# Side-chain replacements in a minibinder against FliS

Target, the flagellar secretion chaperone FliS from Gammaproteobacteria: MNSQLAVDSYAQVHRSSAVESASPHKLICMLFDGALERIAQAKGAMEYGNIEMKGGKINSAITIVGGLRESLDPDQGGDIAENLDALYIYIQNILMKAHLENNPEKLDEAAHLLNELRSAWAQIGE

Starting design, a 65-residue minibinder: MSVLALIRRGAREDPRGLIRAVSGAAAIDSDDPAERRRARRTIRRMKRILYREELGIDDYDEEHP

Computed backbone of the complex, before any changes:
Amino acid sequence: MNSQLAVDSYAQVHRSSAVESASPHKLICMLFDGALERIAQAKGAMEYGNIEMKGGKINSAITIVGGLRESLDPDQGGDIAENLDALYIYIQNILMKAHLENNPEKLDEAAHLLNELRSAWAQIGE
Amino acid sequence: MSVLALIRRGAREDPRGLIRAVSGAAAIDSDDPAERRRARRTIRRMKRILYREELGIDDYDEEHP
Repeated sequence: MNSQLAVDSYAQVHRSSAVESASPHKLICMLFDGALERIAQAKGAMEYGNIEMKGGKINSAITIVGGLRESLDPDQGGDIAENLDALYIYIQNILMKAHLENNPEKLDEAAHLLNELRSAWAQIGE
Repeated sequence: MSVLALIRRGAREDPRGLIRAVSGAAAIDSDDPAERRRARRTIRRMKRILYREELGIDDYDEEHP
């Protein structure tokens, strides 16, 4: 038995099992956390002048926010879903501008909005 | 902060309704087969994004082993 490969596979299976078993509410929390992590990494890359990493992390955050948008239910959500979609679109736009303008304040704004939404979302799932 | 206030009010007054409103994935138990199919697609897409962006797994689908 190759225990080295088993240990590496165990760590990946454990994290993958957490995603696989997650409730819809937990999946949304994970998307918020993932986007926030990418924004923090992009801000660090911006400070170091690593344009490729900055762009990669910003694109990843935009993709994750896209997942939040696709999770909305316009038929059941009415005005709340519509307003959230508009807010997510705004977040995606300021992330794109943060990259194009090399503007860390726009990264901070995106993170602030996502944190506020994540906090409100977590209250629902208590 | 009107969106945040609406979310917090909904959480107090109708938390299950709010979850359904802000996540189509919550329709996985719906009586409507079309809603269940959309919910399954939504769940698969969210998981695919998480696997790819968080774990580096590019080819995930809902039936990941």

The site was largely helical. Binder helices 1 and 2 lay against target Leu84, Ala120, Trp121 and Ile124, the following loop passed target Ser71, and helix 3 covered target Val19, Leu27, Leu31 and Ile64. Every structure and binding effect described here was computed, not measured.

Each round was compared with the baseline, the best design up to that point. Replacements always refer to the binder.

## Helix contacts and the central loop

Round 1 tested Val3Ile + Glu54Leu. Val3 had touched target Asn83 and Leu84, while Glu54 formed a salt bridge with target Arg38 but sat near the like-charged Glu37. Predicted affinity was essentially unchanged. Ile3 exchanged target Leu84 for Leu87, and Leu54 rested on target Gly34. Losing an attraction and a repulsion together may have evened out.

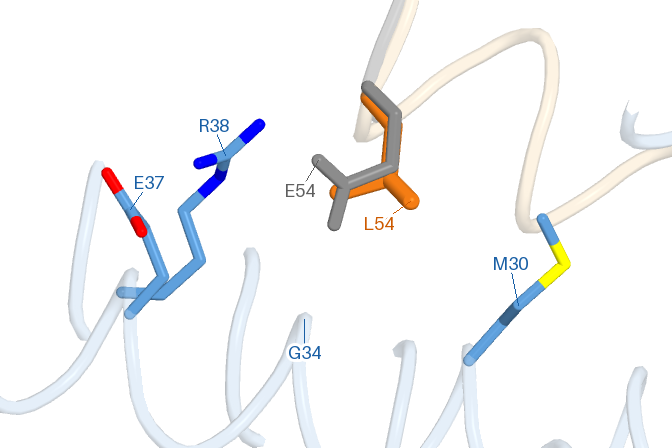
Glu54Leu near target Gly34, Glu37 and Arg38, with the old side chain gray, the new one orange and target residues blue. Each close-up shows one of several predicted models, with close polar atoms joined by dashes; a bond that most other predictions lack is treated as absent in the text.

Round 2 combined Ser23Tyr + Ile57Leu. Ser23 had only grazed several target residues, including Ile28, Ser71 and Trp121, and Ile57 had brushed target Gln12. Predicted binding stayed level. Tyr23 packed against target Ile28, Ser71, Leu72 and Trp121 and hydrogen-bonded to Tyr88, while Leu57 settled on target Gln12. Binder Val22 and Ala25 each lost a contact, possibly offsetting these gains.

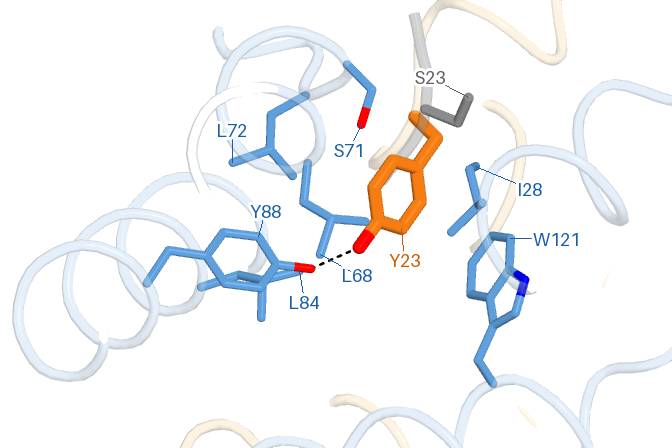
Ser23Tyr among target Ile28, Ser71, Leu72, Tyr88 and Trp121.

In round 3, Ala21Glu + Gly24Gln altered an alanine resting on target Gly77 and a glycine sharing a backbone hydrogen bond with target Ser71. Predicted affinity decreased. Glu21 moved onto target Ile80, Gln24 kept the backbone bond and reached target Leu72 and Asp73, and binder Lys47 lost its salt bridge to target Glu20. A carboxylate may have suited this acidic target loop poorly, although neither replacement was tested alone.

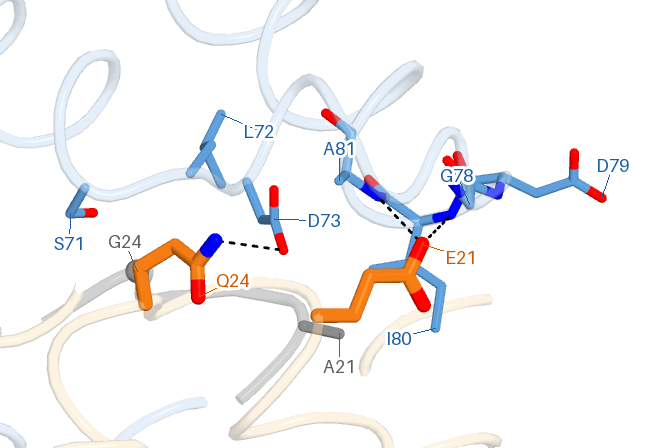
Ala21Glu + Gly24Gln beside target Ser71, Asp73, Asp79 and Ile80.

Round 4 introduced Leu6Gln, where leucine had made marginal contact with target Ile80 and Asn83. The predicted effect on binding was negligible. Gln6 hydrogen-bonded to target Asn83, but a bond at the rim may do little more than replace one to water.

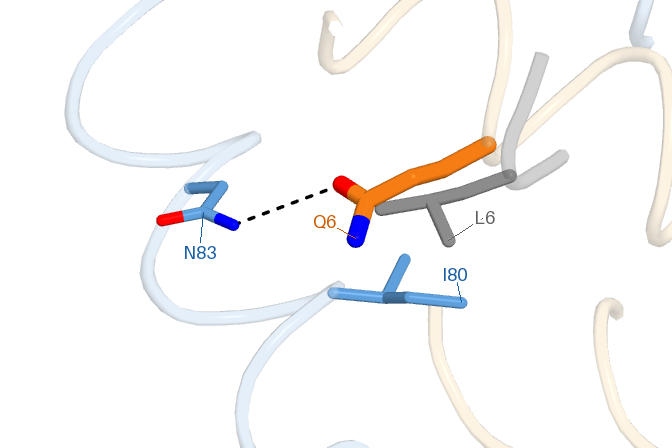
Leu6Gln beside target Ile80 and Asn83.

Leu50Val, in round 5, shortened a side chain lying on target Val19, Met30 and Leu31. Predicted affinity held steady. Val50 lost only Met30, while binder Glu54 traded its charge interactions for contacts with target Gly34 and Arg38. The remaining hydrophobic packing was apparently sufficient.

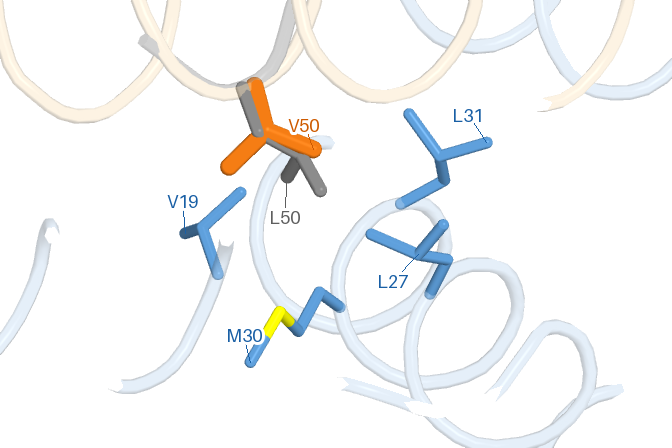
Leu50Val against target Val19, Leu27, Met30 and Leu31.

Round 6 made Ala21Phe + Tyr51Trp + Glu53Ala. Ala21 had contacted target Gly77, Tyr51 had lain on target Ser16 and Val19, and Glu53 had packed against target Ser60 and Ile64, hydrogen-bonding to the serine. The combination was predicted to impair binding. Phe21 added target Gln76, but Trp51 lost target Val19, and Ala53 kept only its backbone bond to target Arg38. Binder Leu55 also left target Arg15 and Ser16, so weaker helix 3 packing was a plausible cause.

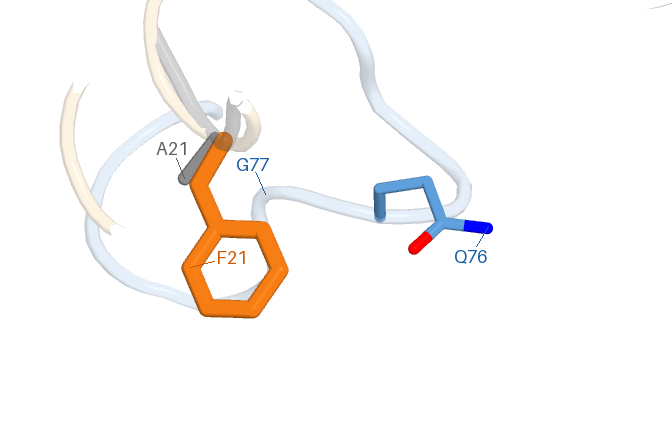
Ala21Phe beside target Gln76 and Gly77.

Round 7 tried Ala21Glu + Arg45Lys + Leu50Thr, at positions that had respectively touched target Gly77, skimmed Glu70, and covered Val19, Met30 and Leu31. Predicted affinity fell. The binder could not be placed reliably, so contacts offered no explanation. An acid near the acidic loop and a hydroxyl on the hydrophobic patch were both possible liabilities.

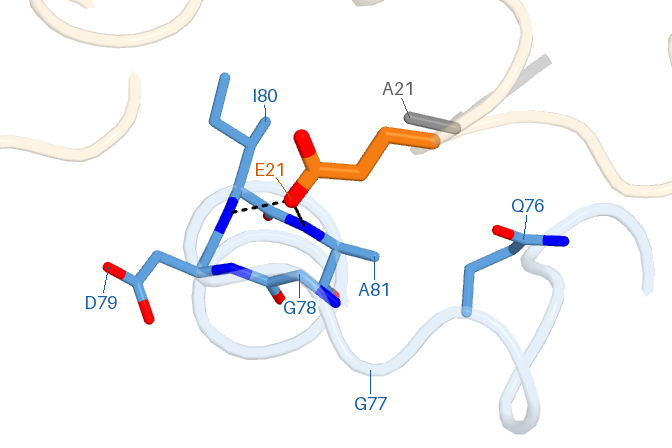
Ala21Glu near target Gln76, Gly77, Asp79 and Ile80.

## Helix 2 and the flanks of helix 3

Round 8 paired Val22Gln + Lys47Arg. Val22 had packed on target Leu84 and Trp121, while Lys47 lay along target Val19, Glu20 and Leu27, forming a salt bridge with the glutamate. Predicted affinity increased, and this design became the baseline. Gln22 packed among target Ile28, Tyr88 and Trp121 and hydrogen-bonded to Ser71, Tyr88 and the Leu68 backbone. Arg47 reproduced the lysine's contacts. The amide's fit to polar groups within a hydrophobic pocket was therefore the likelier explanation, though it was not isolated.

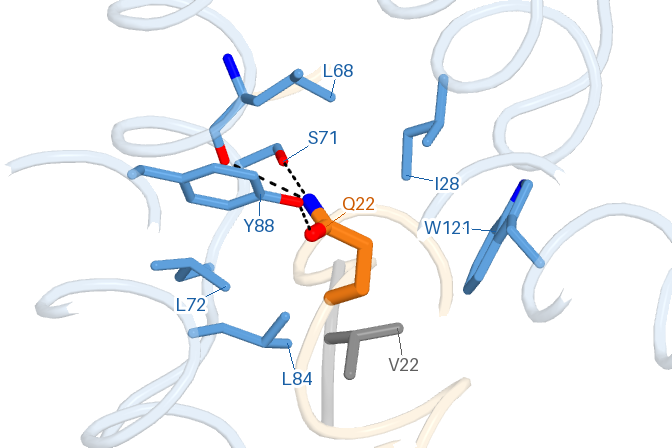
Val22Gln among target Ile28, Leu68, Ser71, Tyr88 and Trp121.

Round 9 examined Arg45His, where arginine had scarcely reached target Glu70. No appreciable change in binding was predicted. His45 packed against that glutamate and hydrogen-bonded to it, perhaps in too exposed a position to matter.

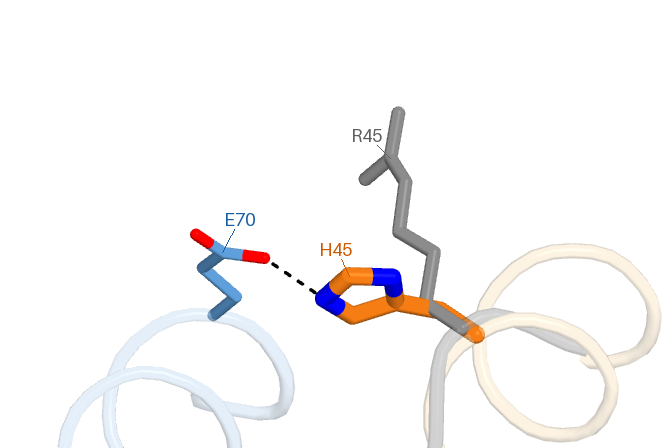
Arg45His beside target Glu70.

In round 10, Ile19Arg replaced a residue resting on target Trp121 and Ile124. It was predicted to improve binding and was carried forward. Arg19 kept the Ile124 contact, touched target Glu126, and hydrogen-bonded to the backbone of target Ile124, Gly125 and Glu126. Its long, positive side chain probably suited the free carbonyls where the target's last helix ended.

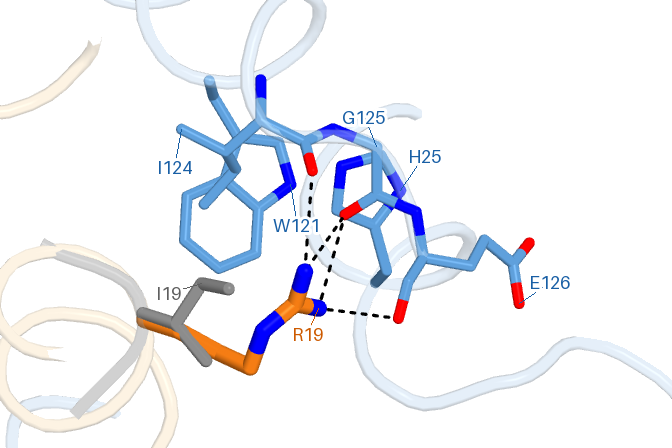
Ile19Arg near target Trp121, Ile124, Gly125 and Glu126.

Round 11 combined Arg45Leu + Leu55Arg. In this baseline, Arg45 formed a salt bridge with target Glu70, and Leu55 packed on target Gln12, Arg15 and Ser16. Predicted affinity dropped. Leu45 still touched Glu70 but could not pair with its charge, Arg55 shifted to target Ala11, and binder Arg47 lost its salt bridge to target Glu20. The lost ion pairs, or a new positive charge near target Arg15, could have been responsible.

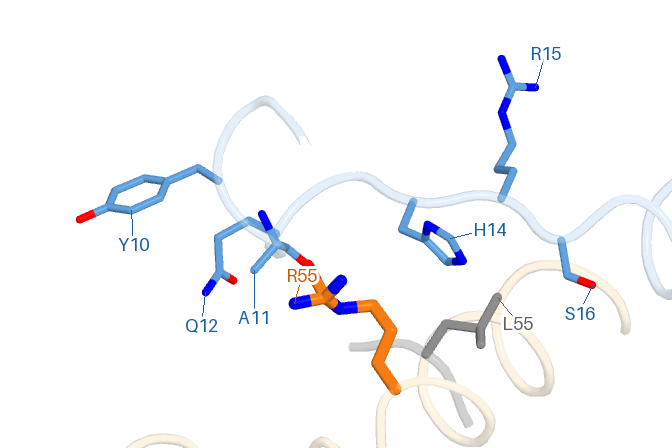
Leu55Arg near target Ala11, Gln12, Arg15 and Ser16.

Round 12 tested Arg19Leu, at the residue bonded to the backbone of target Ile124, Gly125 and Glu126. Predicted affinity decreased sharply. Leu19 packed on target His25 and Trp121, giving up those bonds and the Ile124 contact that even isoleucine had made. This single replacement reinforced the inference that engaging the helix end mattered.

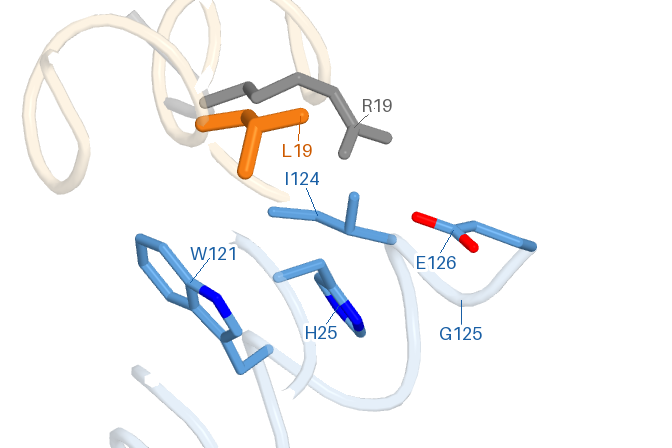
Arg19Leu near target His25, Trp121 and Ile124 to Glu126.

## The central loop and the interface rim

Round 13 introduced Gly24Ser + Ala26Ser + Glu54Val. Gly24 had bonded to the target Ser71 backbone, Ala26 had no consistent partner, and Glu54 sat between target Glu37 and Arg38. Together they were predicted to improve binding, and all three entered the baseline. Ser24 added a second hydrogen bond to the target Ser71 backbone and touched Asp73, while Ser26 grazed target Pro24. Val54 gave up both charge interactions and bonded to target Arg38 through its backbone. Removing the same acid had brought no net gain in round 1, which pointed tentatively to the loop.

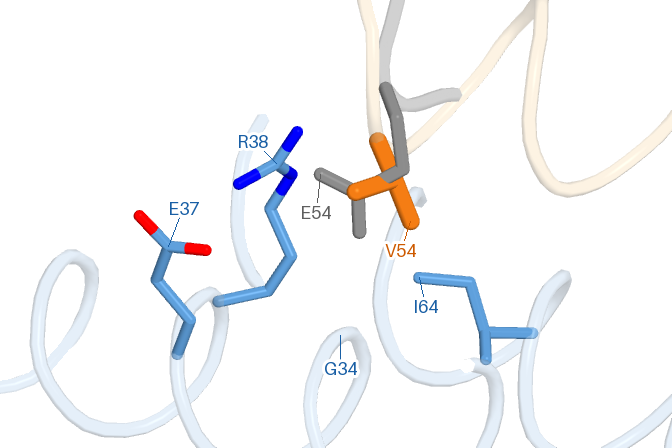
Glu54Val near target Gly34, Glu37, Arg38 and Ile64.

Round 14 made Gln22Val + Ser23Val. Gln22 had held the hydrogen bonds to target Leu68, Ser71 and Tyr88, and Ser23 had touched target Trp121. Predicted affinity declined. Val22 packed on target Ile28, Ser71 and Trp121 without those bonds, and Val23 took over binder Ser24's backbone bond to Ser71. The result agreed with a role for the amide, although the altered loop may also have contributed.

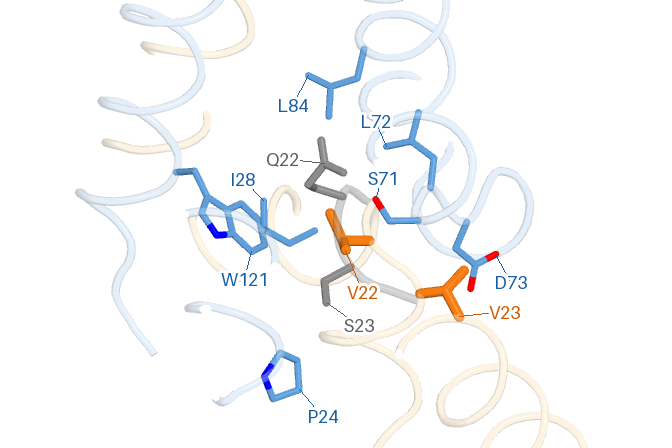
Gln22Val + Ser23Val near target Ile28, Ser71, Leu72 and Trp121.

Asp14Asn, in round 15, neutralized a residue without a stable target contact. Predicted affinity remained about the same. Asn14 only brushed target Ile80, suggesting a peripheral position.

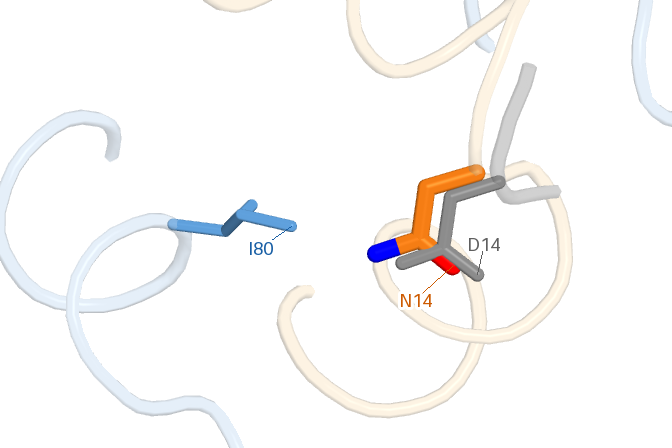
Asp14Asn near target Ile80.

Round 16 paired Leu6Gln + Gly10Ala. Leu6 had skimmed target Asn83, and Gly10 had no regular partner. Predicted affinity rose, and both replacements were kept. Gln6 again hydrogen-bonded to target Asn83, while Ala10 lightly touched target Ile80. Because Leu6Gln alone had been neutral in round 4, alanine may have helped by stabilizing helix 1, but the baseline had also changed since then.

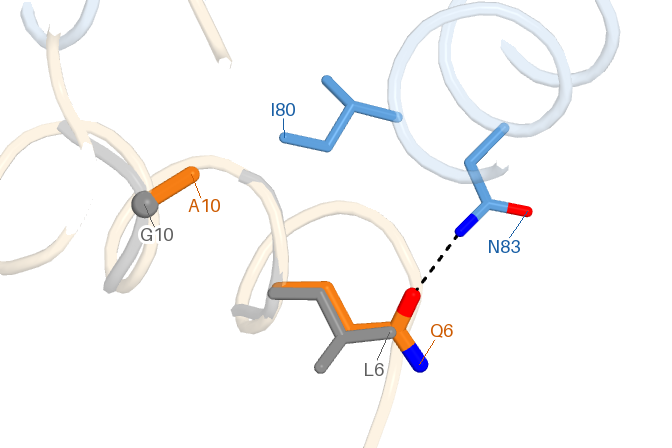
Leu6Gln + Gly10Ala beside target Ile80 and Asn83.

## The interface as a whole

The best design came from round 16: MSVLAQIRRAAREDPRGLRRAQSSASAIDSDDPAERRRARRTIRRMRRILYREVLGIDDYDEEHP

It carried Leu6Gln + Gly10Ala + Ile19Arg + Val22Gln + Gly24Ser + Ala26Ser + Lys47Arg + Glu54Val. Its interface was modelled with confidence, and its predicted affinity was far above that of the starting design.

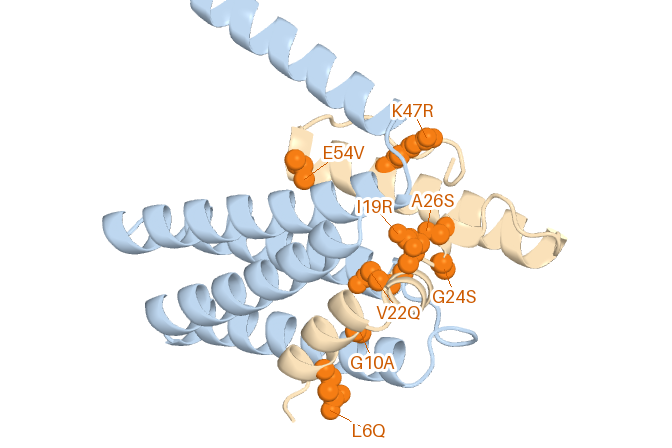
The final complex, with the target pale blue, the binder pale orange and side chains that differ from the start as orange spheres.

The predictions favored a hydrophobic base with precisely placed polar groups. Binder Ile7 and Leu18 covered target Leu84, Leu117, Trp121 and Ile124, while binder Met46, Ile49 and Leu50 covered the patch around target Leu31. The clearest preference was for arginine at binder position 19, reaching the backbone of target Ile124 to Glu126. Support from combined replacements extended to glutamine at 22, facing target Ser71 and Tyr88, and serine at 24. The preferred design also kept a small residue at 21, a positive charge at 47 for target Glu20, and Tyr51, Glu53 and Leu55 along helix 3.

The predictions argued most strongly against leucine at binder position 19. Valines at 22 and 23, glutamate or phenylalanine at 21, threonine at 50, tryptophan at 51, alanine at 53, and leucine at 45 with arginine at 55 were disfavored only within combinations. A lone added hydrogen bond at the rim offered little predicted benefit.